# Nanobody design against a DUF6538 domain protein

The target is a DUF6538 domain-containing protein from Pacificimonas flava.

Target sequence: MPGPWPHPRSGMFYFRKAIPKDLRPWFEGRHEVKISLQTSDLELARARYAELDAECRQKLILAKSASSHT

Starting nanobody, numbered sequentially along the chain: QVQLVESGGGLVQPGRSLRLSCAASGYSLSLSQLAWYRQAPGKQRELVASIISDGSTIYADSVKGRFTISRDNGKNTVYLQMNSLKPEDTAVYYCNVDENDYWGQGTQVTVSS

Folding the sequences together gives this model.
């Protein structure tokens, strides 16, 4: 799902990203990255989401590279 | 096997400082929300501070300006710098990852004359 995910009861936004099955060993076996954005303000949540999304994409690229060398 | 180990607690006089550490093993702290909670006897556990990857932080009102949360991803460790300690800060301090079941054993902080 692109963009901040609102928690149904609190309205607090979360970053959520599914981890491809073959890359889960590089993420401690996690099926998704799920991180509180620590805000219920959508505009602030979007800004924080963009930062975490960039970080997550970099880790996925590194994991994909590591899986190719092994 | 994820483990969280808190350290750095102790008995100190009011106005002094302590630095708490939480080392993680079996779990990378990058791409995580890291937090410190505390629990005084007979009270509910409360959030003290939290930090996410972009450097954004939340502090409880009672500790703003006195406590600083930080992290070192290279050492897989989160810190809590506690300055200007007060008797009301007396509690067991716990670290937490991603608002879930990744809890440490806690470290006792006692602020007393």
């Amino acid at each position: 799902m692109p963009g901040p995910w609102p928690h149904p009861r609190s309205g607090m936004f979360y970053f959520r990203k599914a981890i491809p099955k073959d890359l889960r060993p590089w993420f401690e076996g996690r099926h998704e990255v799920k991180i509180s954005l620590q805000t219920s303000d959508l505009e602030l949540a979007r800004a924080r989401y963009a930062e975490l999304d960039a970080e997550c994409r970099q880790k996925l690229i590194l994991a994909k590279s590591a899986s190719s060398h092994t | 096997q994820v483990q969280l180990v808190e350290s750095g607690g102790g008995l100190v006089q009011p106005g002094r400082s302590l630095r708490l550490s939480c080392a993680a093993s079996g779990y990378s702290l990058s791409l995580s929300q890291l937090a410190w909670y505390r629990q005084a006897p007979g009270k509910q556990r409360e959030l003290v501070a939290s930090i996410i990857s972009d450097g954004s932080t939340i502090y409880a009102d009672s500790v703003k300006g006195r406590f600083t949360i930080s992290r070192d991803n290279g050492k897989n460790t989160v810190y809590l710098q506690m300055n200007s300690l007060k008797p009301e800060d007396t509690a067991v301090y716990y670290c937490n990852v991603d608002e879930n079941d990744y809890w440490g054993q806690g470290t006792q902080v006692t602020v007393s004359s």

All structures and binding changes here are computed predictions, not laboratory measurements.

## Around target Gln38 and the neighbouring helix

Step 1 is Ile52→Leu in the binder's CDR2. Relative to the starting design, it makes the predicted interaction much weaker. Ile52 rests against target Leu37 and Gln38, whereas the variant has no reliable binding pose. The two side chains are equally large, so the position of the branch probably matters.

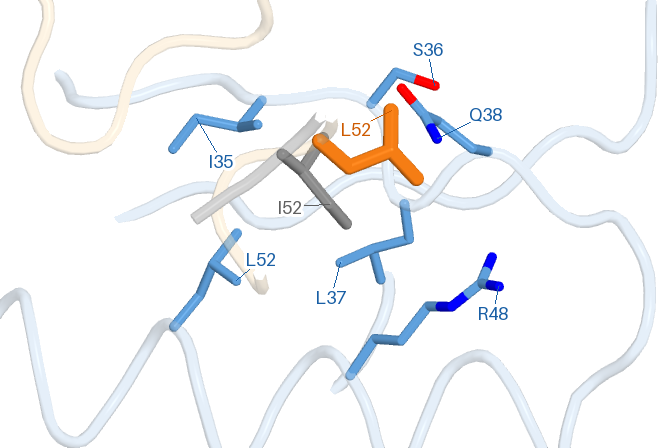
Ile52→Leu, overlaid on the earlier pose near target Leu37 and Gln38, with the old side chain gray, the new one orange and target residues blue. In every panel, a dashed line is a polar contact in that particular model; only those that persist from model to model count as bonds in the text.

Step 2 tries Gln33→Arg in CDR1, after which the target is expected to be bound less well than by the current lead, still the starting design. Gln33 hydrogen-bonds to target Gln38. Arginine can also donate hydrogen bonds, but it is longer and charged, and here the model cannot place the binder with confidence.

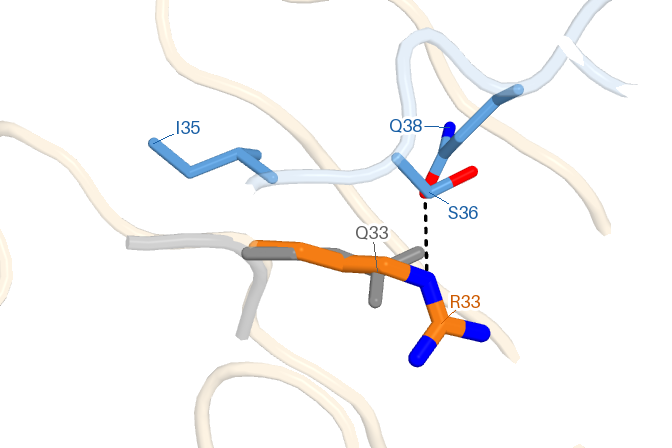
Gln33→Arg with target Ile35, Ser36 and Gln38.

Step 3 is Ile58→Tyr in CDR2, and the prediction, in brief, is much worse. Ile58 lies against target Gln38. With an aromatic ring in its place, no dependable pose emerges, so there are no new contacts to explain the loss.

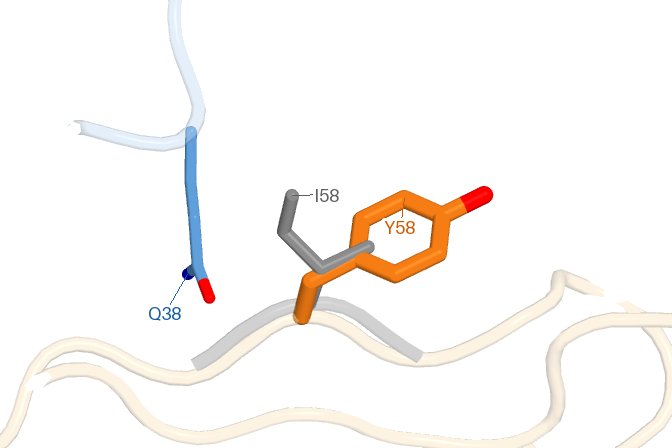
Ile58→Tyr, overlaid on the earlier pose beside target Gln38.

Step 4, Leu31→Phe in CDR1, makes the modelled interaction far weaker than the current lead's. Leu31 nestles against Glu55, Cys56 and Lys59 on the target helix. Phenylalanine is also hydrophobic, but its rigid ring may not fit that space, and the variant fails to dock convincingly.

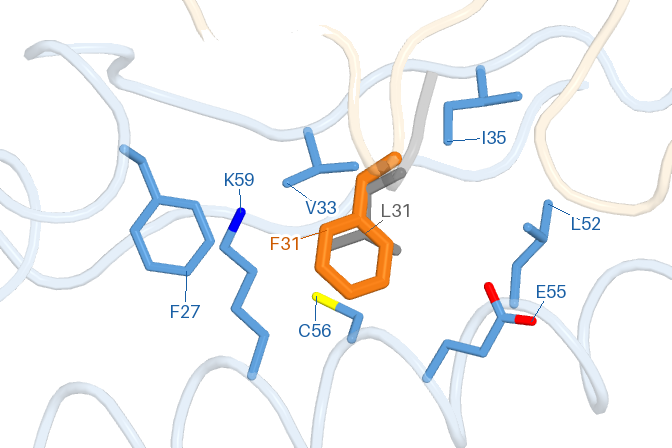
Leu31→Phe among target Phe27, Val33, Ile35, Glu55, Cys56 and Lys59.

Step 5 combines Asp54→Thr and Ile58→Tyr in CDR2. Following these mutations, the target is predicted to be bound better, and the pair becomes the current lead. Asp54 sat against target Glu51, acid beside acid. Thr54 hydrogen-bonds to Glu51 and touches both it and Leu52, while Tyr58 keeps the contact with target Gln38.

Elsewhere, binder Ser30 gains a hydrogen bond to target Lys59, and binder Leu31 gains contact with target Val33 and a backbone hydrogen bond to Arg30. The binder's Gln33 loses its bond to Gln38, and its Ile52 loses contact with Leu37. Since Tyr58 alone did badly, relief of charge repulsion at position 54 is the likelier source of the gain, although the two mutations may depend on each other.

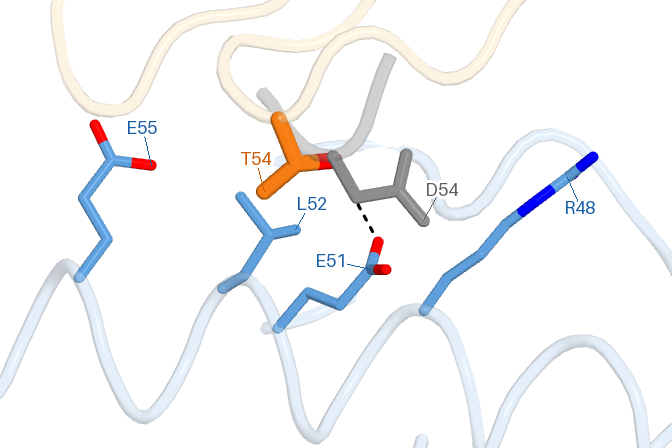
Asp54→Thr with target Arg48, Glu51, Leu52 and Glu55.

## The CDR1 and CDR2 footprint

Step 6 pairs Ser28→Asp in CDR1 with Ser50→Thr in CDR2, and the computed verdict is much worse. Ser28 makes a backbone hydrogen bond to target Glu28, and Ser50 hydrogen-bonds to target Gln38. The variant has no trustworthy pose. Aspartate may be repelled by Glu28, or threonine's extra methyl group may crowd Gln38, but the effects cannot be separated.

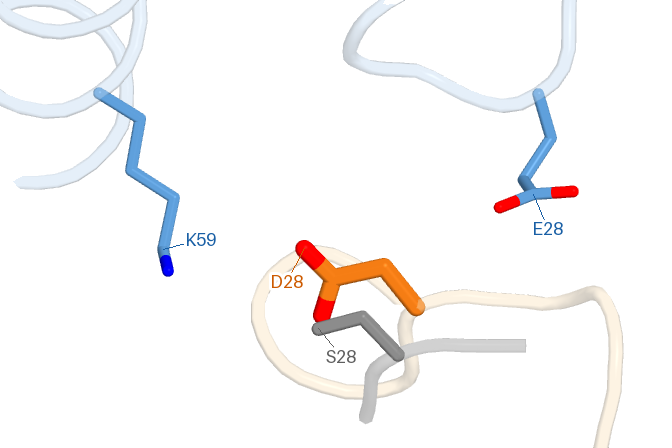
Ser28→Asp with target Glu28 and Lys59.

Step 7 is Ser50→Phe, which leaves the predicted interaction far weaker than the current lead's. Phenylalanine removes the hydroxyl that bonds to target Gln38 and adds a large ring. The binder no longer settles into a clear position, suggesting that this site suits a small polar residue.

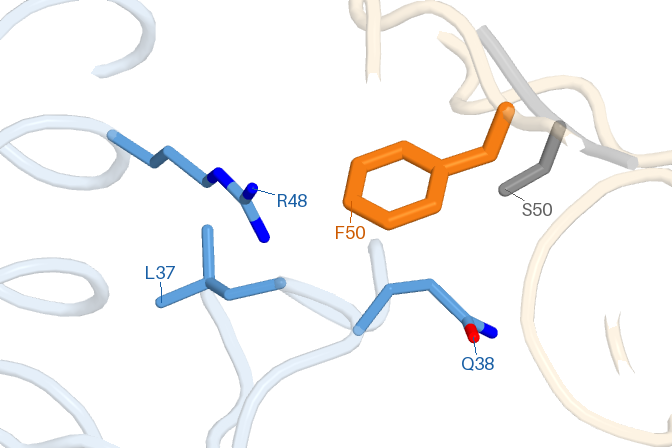
Ser50→Phe with target Leu37, Gln38 and Arg48.

Step 8 brings Ser30→Asp and Leu31→Tyr into CDR1, and the target is then expected to be bound much less well. Ser30 bonds to target Lys59, while Leu31 lies against target Val33, Glu55, Cys56 and Lys59. Aspartate could in principle pair with the lysine, but no reliable complex forms. The result with Phe31 casts suspicion on the aromatic ring, without clearing Asp30.

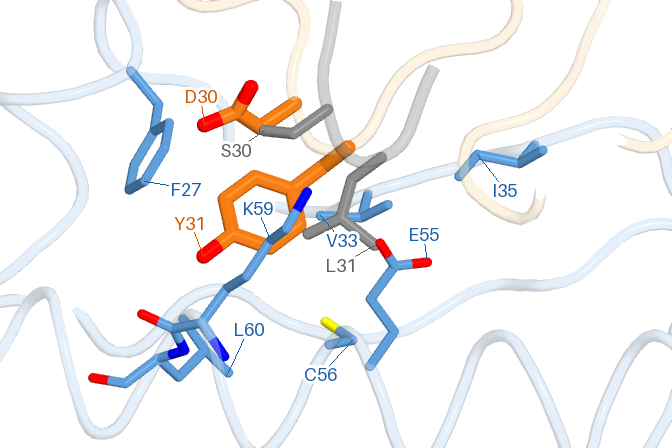
Ser30→Asp and Leu31→Tyr near target Val33, Glu55, Cys56 and Lys59.

Step 9 makes Thr54→Asp and Tyr58→Asn, and the forecast comes to two words: far worse. Thr54 contacts target Glu51 and Leu52, and Tyr58 contacts target Gln38. The variant, whose pose is uncertain, restores an acid beside Glu51 and shrinks the side chain facing Gln38. Either change could contribute.

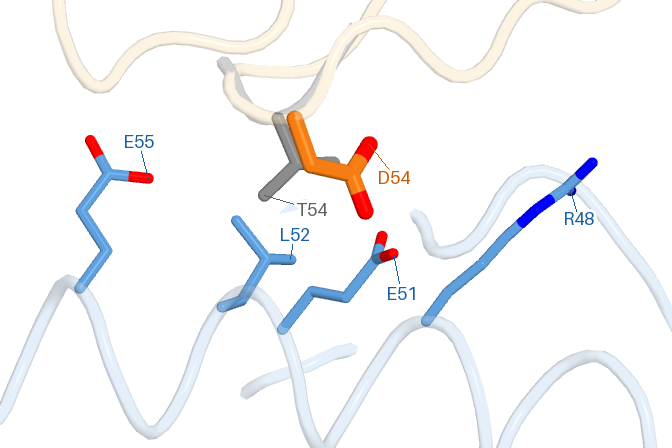
Thr54→Asp, overlaid on the earlier pose near target Arg48, Glu51, Leu52 and Glu55.

Step 10 combines Leu31→Val and Thr54→Ala, which make the modelled interaction weaker than the current lead's. Val31 still touches the target helix but loses the contact with Val33 and the backbone bond to Arg30. Ala54 touches target Glu51, with no hydrogen bond and no reach to Leu52.

Binder Ile52 picks up target Arg48, but binder Gln33 loses a bond to the backbone of target Ser36, and target Gln38 loses its Tyr58 contact and its backbone bond with Ser50. Both smaller side chains seem to underfill their sites, though neither is tested alone.

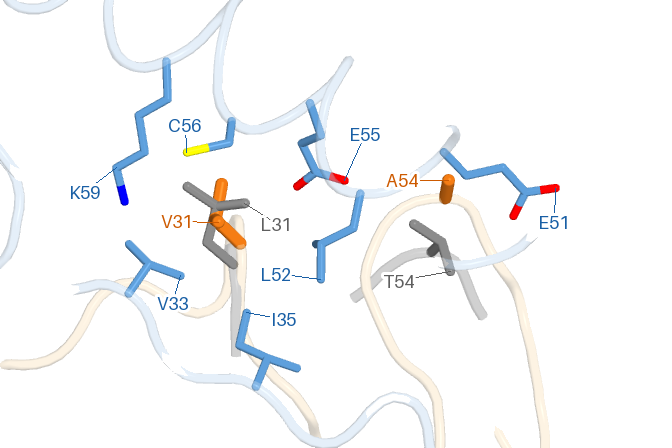
Leu31→Val and Thr54→Ala near target Val33, Glu51, Leu52, Glu55 and Cys56.

## The target loop at Glu28 and Arg30

Step 11 is Tyr27→Lys in CDR1, after which the target is predicted to be bound less well than by the current lead. Tyr27 lies against target Glu28 and Arg30 and hydrogen-bonds to the arginine. Lys27 forms a salt bridge with Glu28 but brings a positive charge close to Arg30. Binder Ser28 also loses its backbone bond to Glu28, and Leu31 its contact with target Val33. With opposite charges so close together on the target, neutral tyrosine appears the better partner.

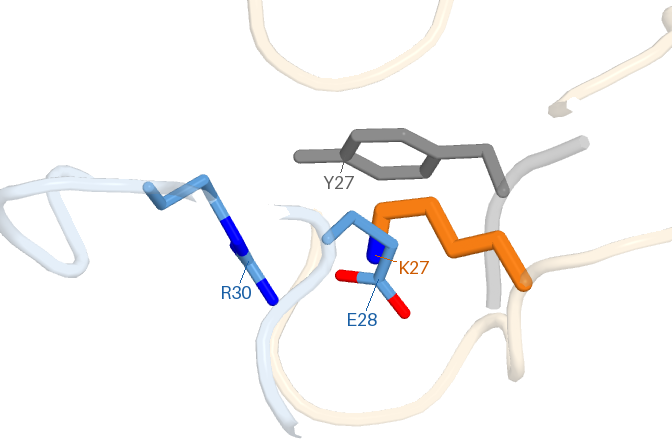
Tyr27→Lys with target Glu28 and Arg30.

## The target strand and helix

Step 12 returns to Gln33→Arg, now in a binder carrying Thr54 and Tyr58. In a word, the prediction is better, and this becomes the current lead. Gln33 was bonding to the backbone of target Ser36, whereas Arg33 lies along Ser36 and Gln38 and hydrogen-bonds to Gln38. Binder Leu31 gains target Phe27 and Ile52 regains target Leu37, while Ser50 gives up its backbone bond to Gln38.

The same mutation hurt the starting design. The intervening CDR2 changes may shift the binder enough to accommodate the longer side chain, so a rejected mutation can merit another try once its surroundings change.

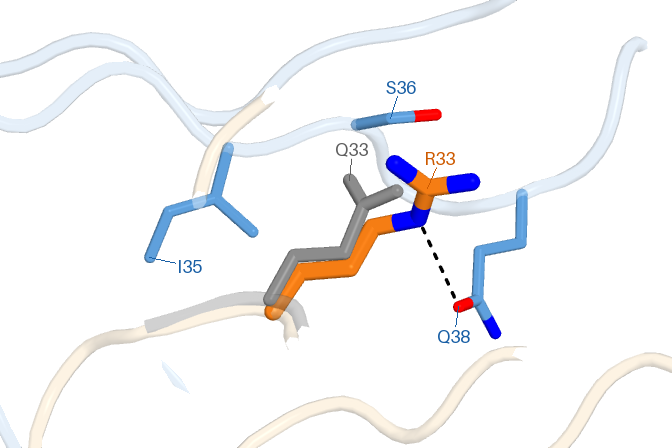
Gln33→Arg with target Ile35, Ser36 and Gln38.

Step 13, Thr54→Asp on its own, makes the predicted interaction much weaker than the current lead's. Thr54 now touches target Glu51 and Leu52 without the earlier hydrogen bond, and with aspartate there is no convincing pose. This isolates position 54 and supports the idea that a negative charge is unwelcome beside Glu51.

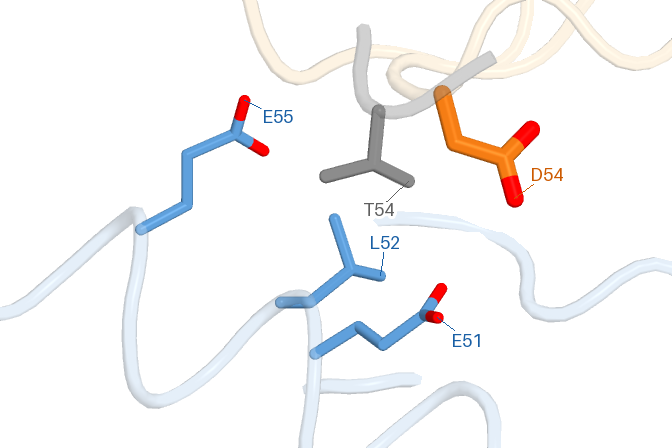
Thr54→Asp with target Glu51, Leu52 and Glu55.

Step 14 is Ser53→Glu in CDR2, and the target is expected to be bound far less well as a result. Ser53 hydrogen-bonds to target Glu55. Glutamate replaces that short donor with a longer, like-charged side chain, and the model cannot position the binder reliably. Both size and charge may count against it.

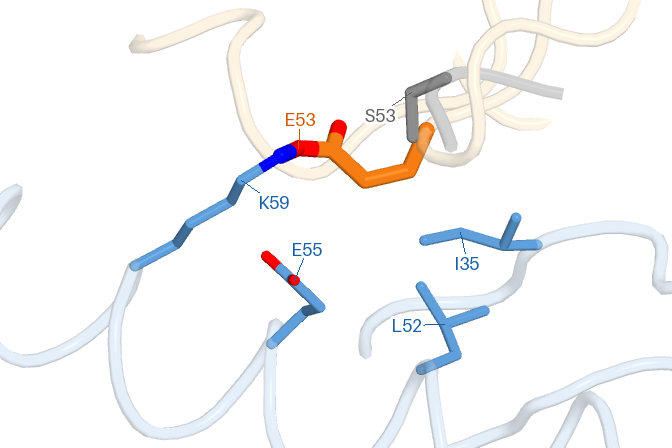
Ser53→Glu with target Ile35, Leu52, Glu55 and Lys59.

Step 15 is Arg33→Trp, and the computed result can be summed up as much worse. Arg33 runs along target Ser36 and bonds to Gln38, while the tryptophan variant has no dependable pose. A broad, rigid ring probably cannot follow the path of the slender arginine chain.

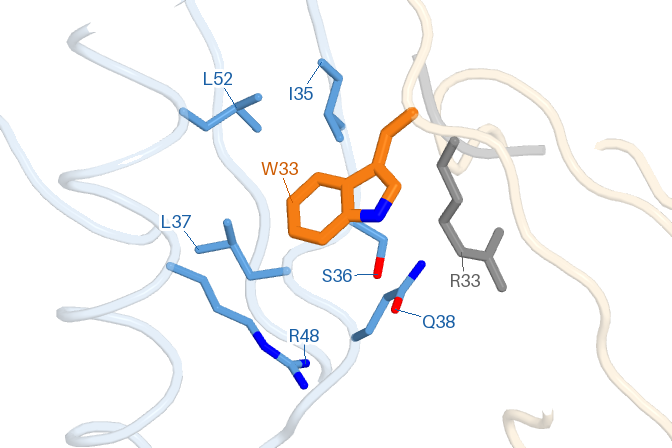
Arg33→Trp near target Ser36, Leu37 and Gln38.

Step 16, Leu34→Thr at the end of CDR1, makes the predicted interaction stronger and becomes the current lead. Neither residue touches the target consistently. Binder Ser30 even loses its bond to target Lys59, and Tyr58 its contact with target Gln38, so the contacts do not explain the gain. This position usually points into the nanobody core, and an indirect effect on loop shape is possible.

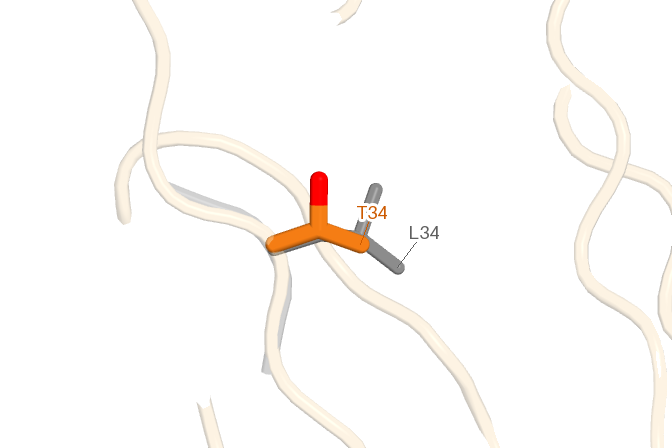
Leu34→Thr, with no target residue close enough to be drawn.

## CDR3 and the polar contacts

Step 17 is Asp98→Trp in CDR3. Following it, the target is predicted to be bound much less well than by the current lead. Asp98 forms a salt bridge with target Arg30. Tryptophan can stack against arginine but offers no complementary charge, and no credible pose remains. The lost ion pair, the added bulk or both may be responsible.

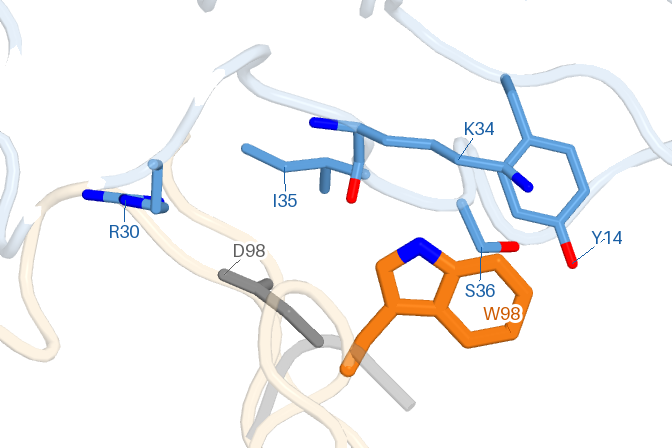
Asp98→Trp, overlaid on the earlier pose near target Tyr14, Arg30 and Lys34.

Step 18 tries Ser53→Gln, and the short version of the prediction is far worse. Glutamine could in principle replace serine's hydrogen bond to target Glu55, yet the binder's placement becomes uncertain. Because this neutral residue fares badly just as glutamate does, length probably matters here regardless of charge.

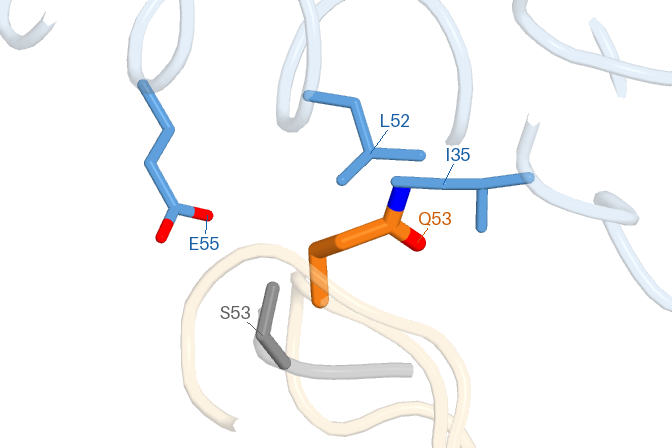
Ser53→Gln, overlaid on the earlier pose near target Ile35, Leu52 and Glu55.

Step 19, Arg33→Thr, makes the modelled interaction much weaker than the current lead's. Threonine is probably too short to reproduce arginine's contacts with target Ser36 and Gln38, and the variant does not dock reliably. Taken with the tryptophan result, this suggests a need for both reach and flexibility.

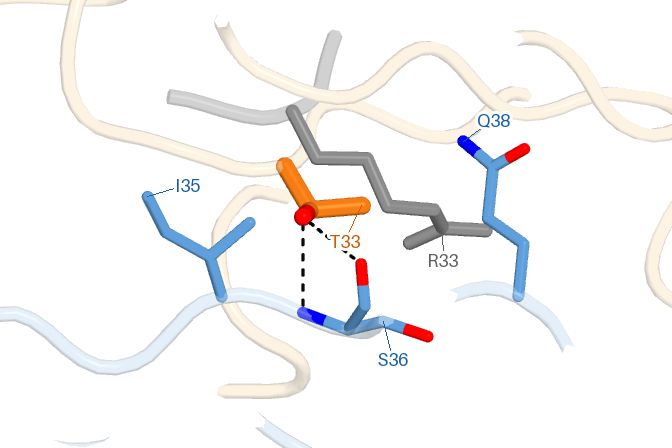
Arg33→Thr with target Ile35, Ser36 and Gln38.

## What the predictions favor

The best design is the one from step 16, carrying Gln33→Arg, Leu34→Thr, Asp54→Thr and Ile58→Tyr. It is predicted to bind far better than the start, and its interface is modelled with confidence.

Final sequence: QVQLVESGGGLVQPGRSLRLSCAASGYSLSLSRTAWYRQAPGKQRELVASIISTGSTYYADSVKGRFTISRDNGKNTVYLQMNSLKPEDTAVYYCNVDENDYWGQGTQVTVSS

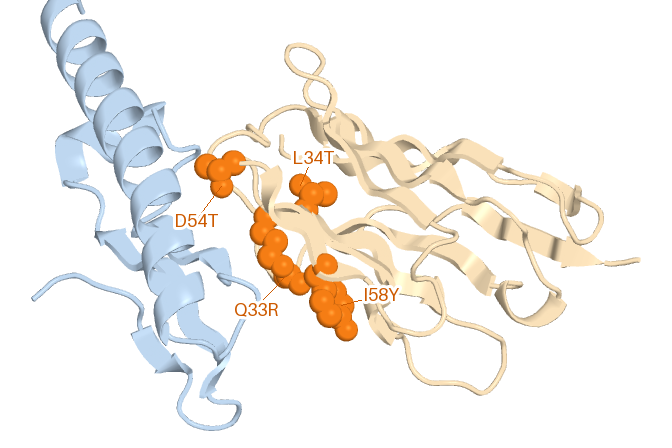
The final complex, with the target pale blue, the binder pale orange and the side chains that differ from the start as orange spheres.

For hydrophobic packing, the predictions favor leucine at binder position 31, which ends up among target Phe27, Val33, Ile35, Glu55 and Cys56, and isoleucine at 52, against target Leu37, Gln38 and Leu52. Avoid aromatic rings at 31, and treat even conservative swaps at either position with caution.

Along the target's acidic helix, the predictions favor small, neutral hydroxyl residues: Ser53 facing Glu55 and Thr54 against Glu51 and Leu52. Avoid longer side chains at 53 and an acid at 54. Target Gln38 is best served by a small Ser50 and a long, flexible Arg33, although the arginine helps only once Thr54 and Tyr58 are present. Thr34 is favored without touching the target, and Tyr58 shows no benefit of its own.

Target Arg30 prefers a neutral aromatic at binder position 27 and an acid at 98, with no positive charge brought close. The hydrogen bonds from binder Ser56 to target Arg48 and from binder Glu99 to target Tyr14 appear in both the starting and final models, but neither is tested by mutation.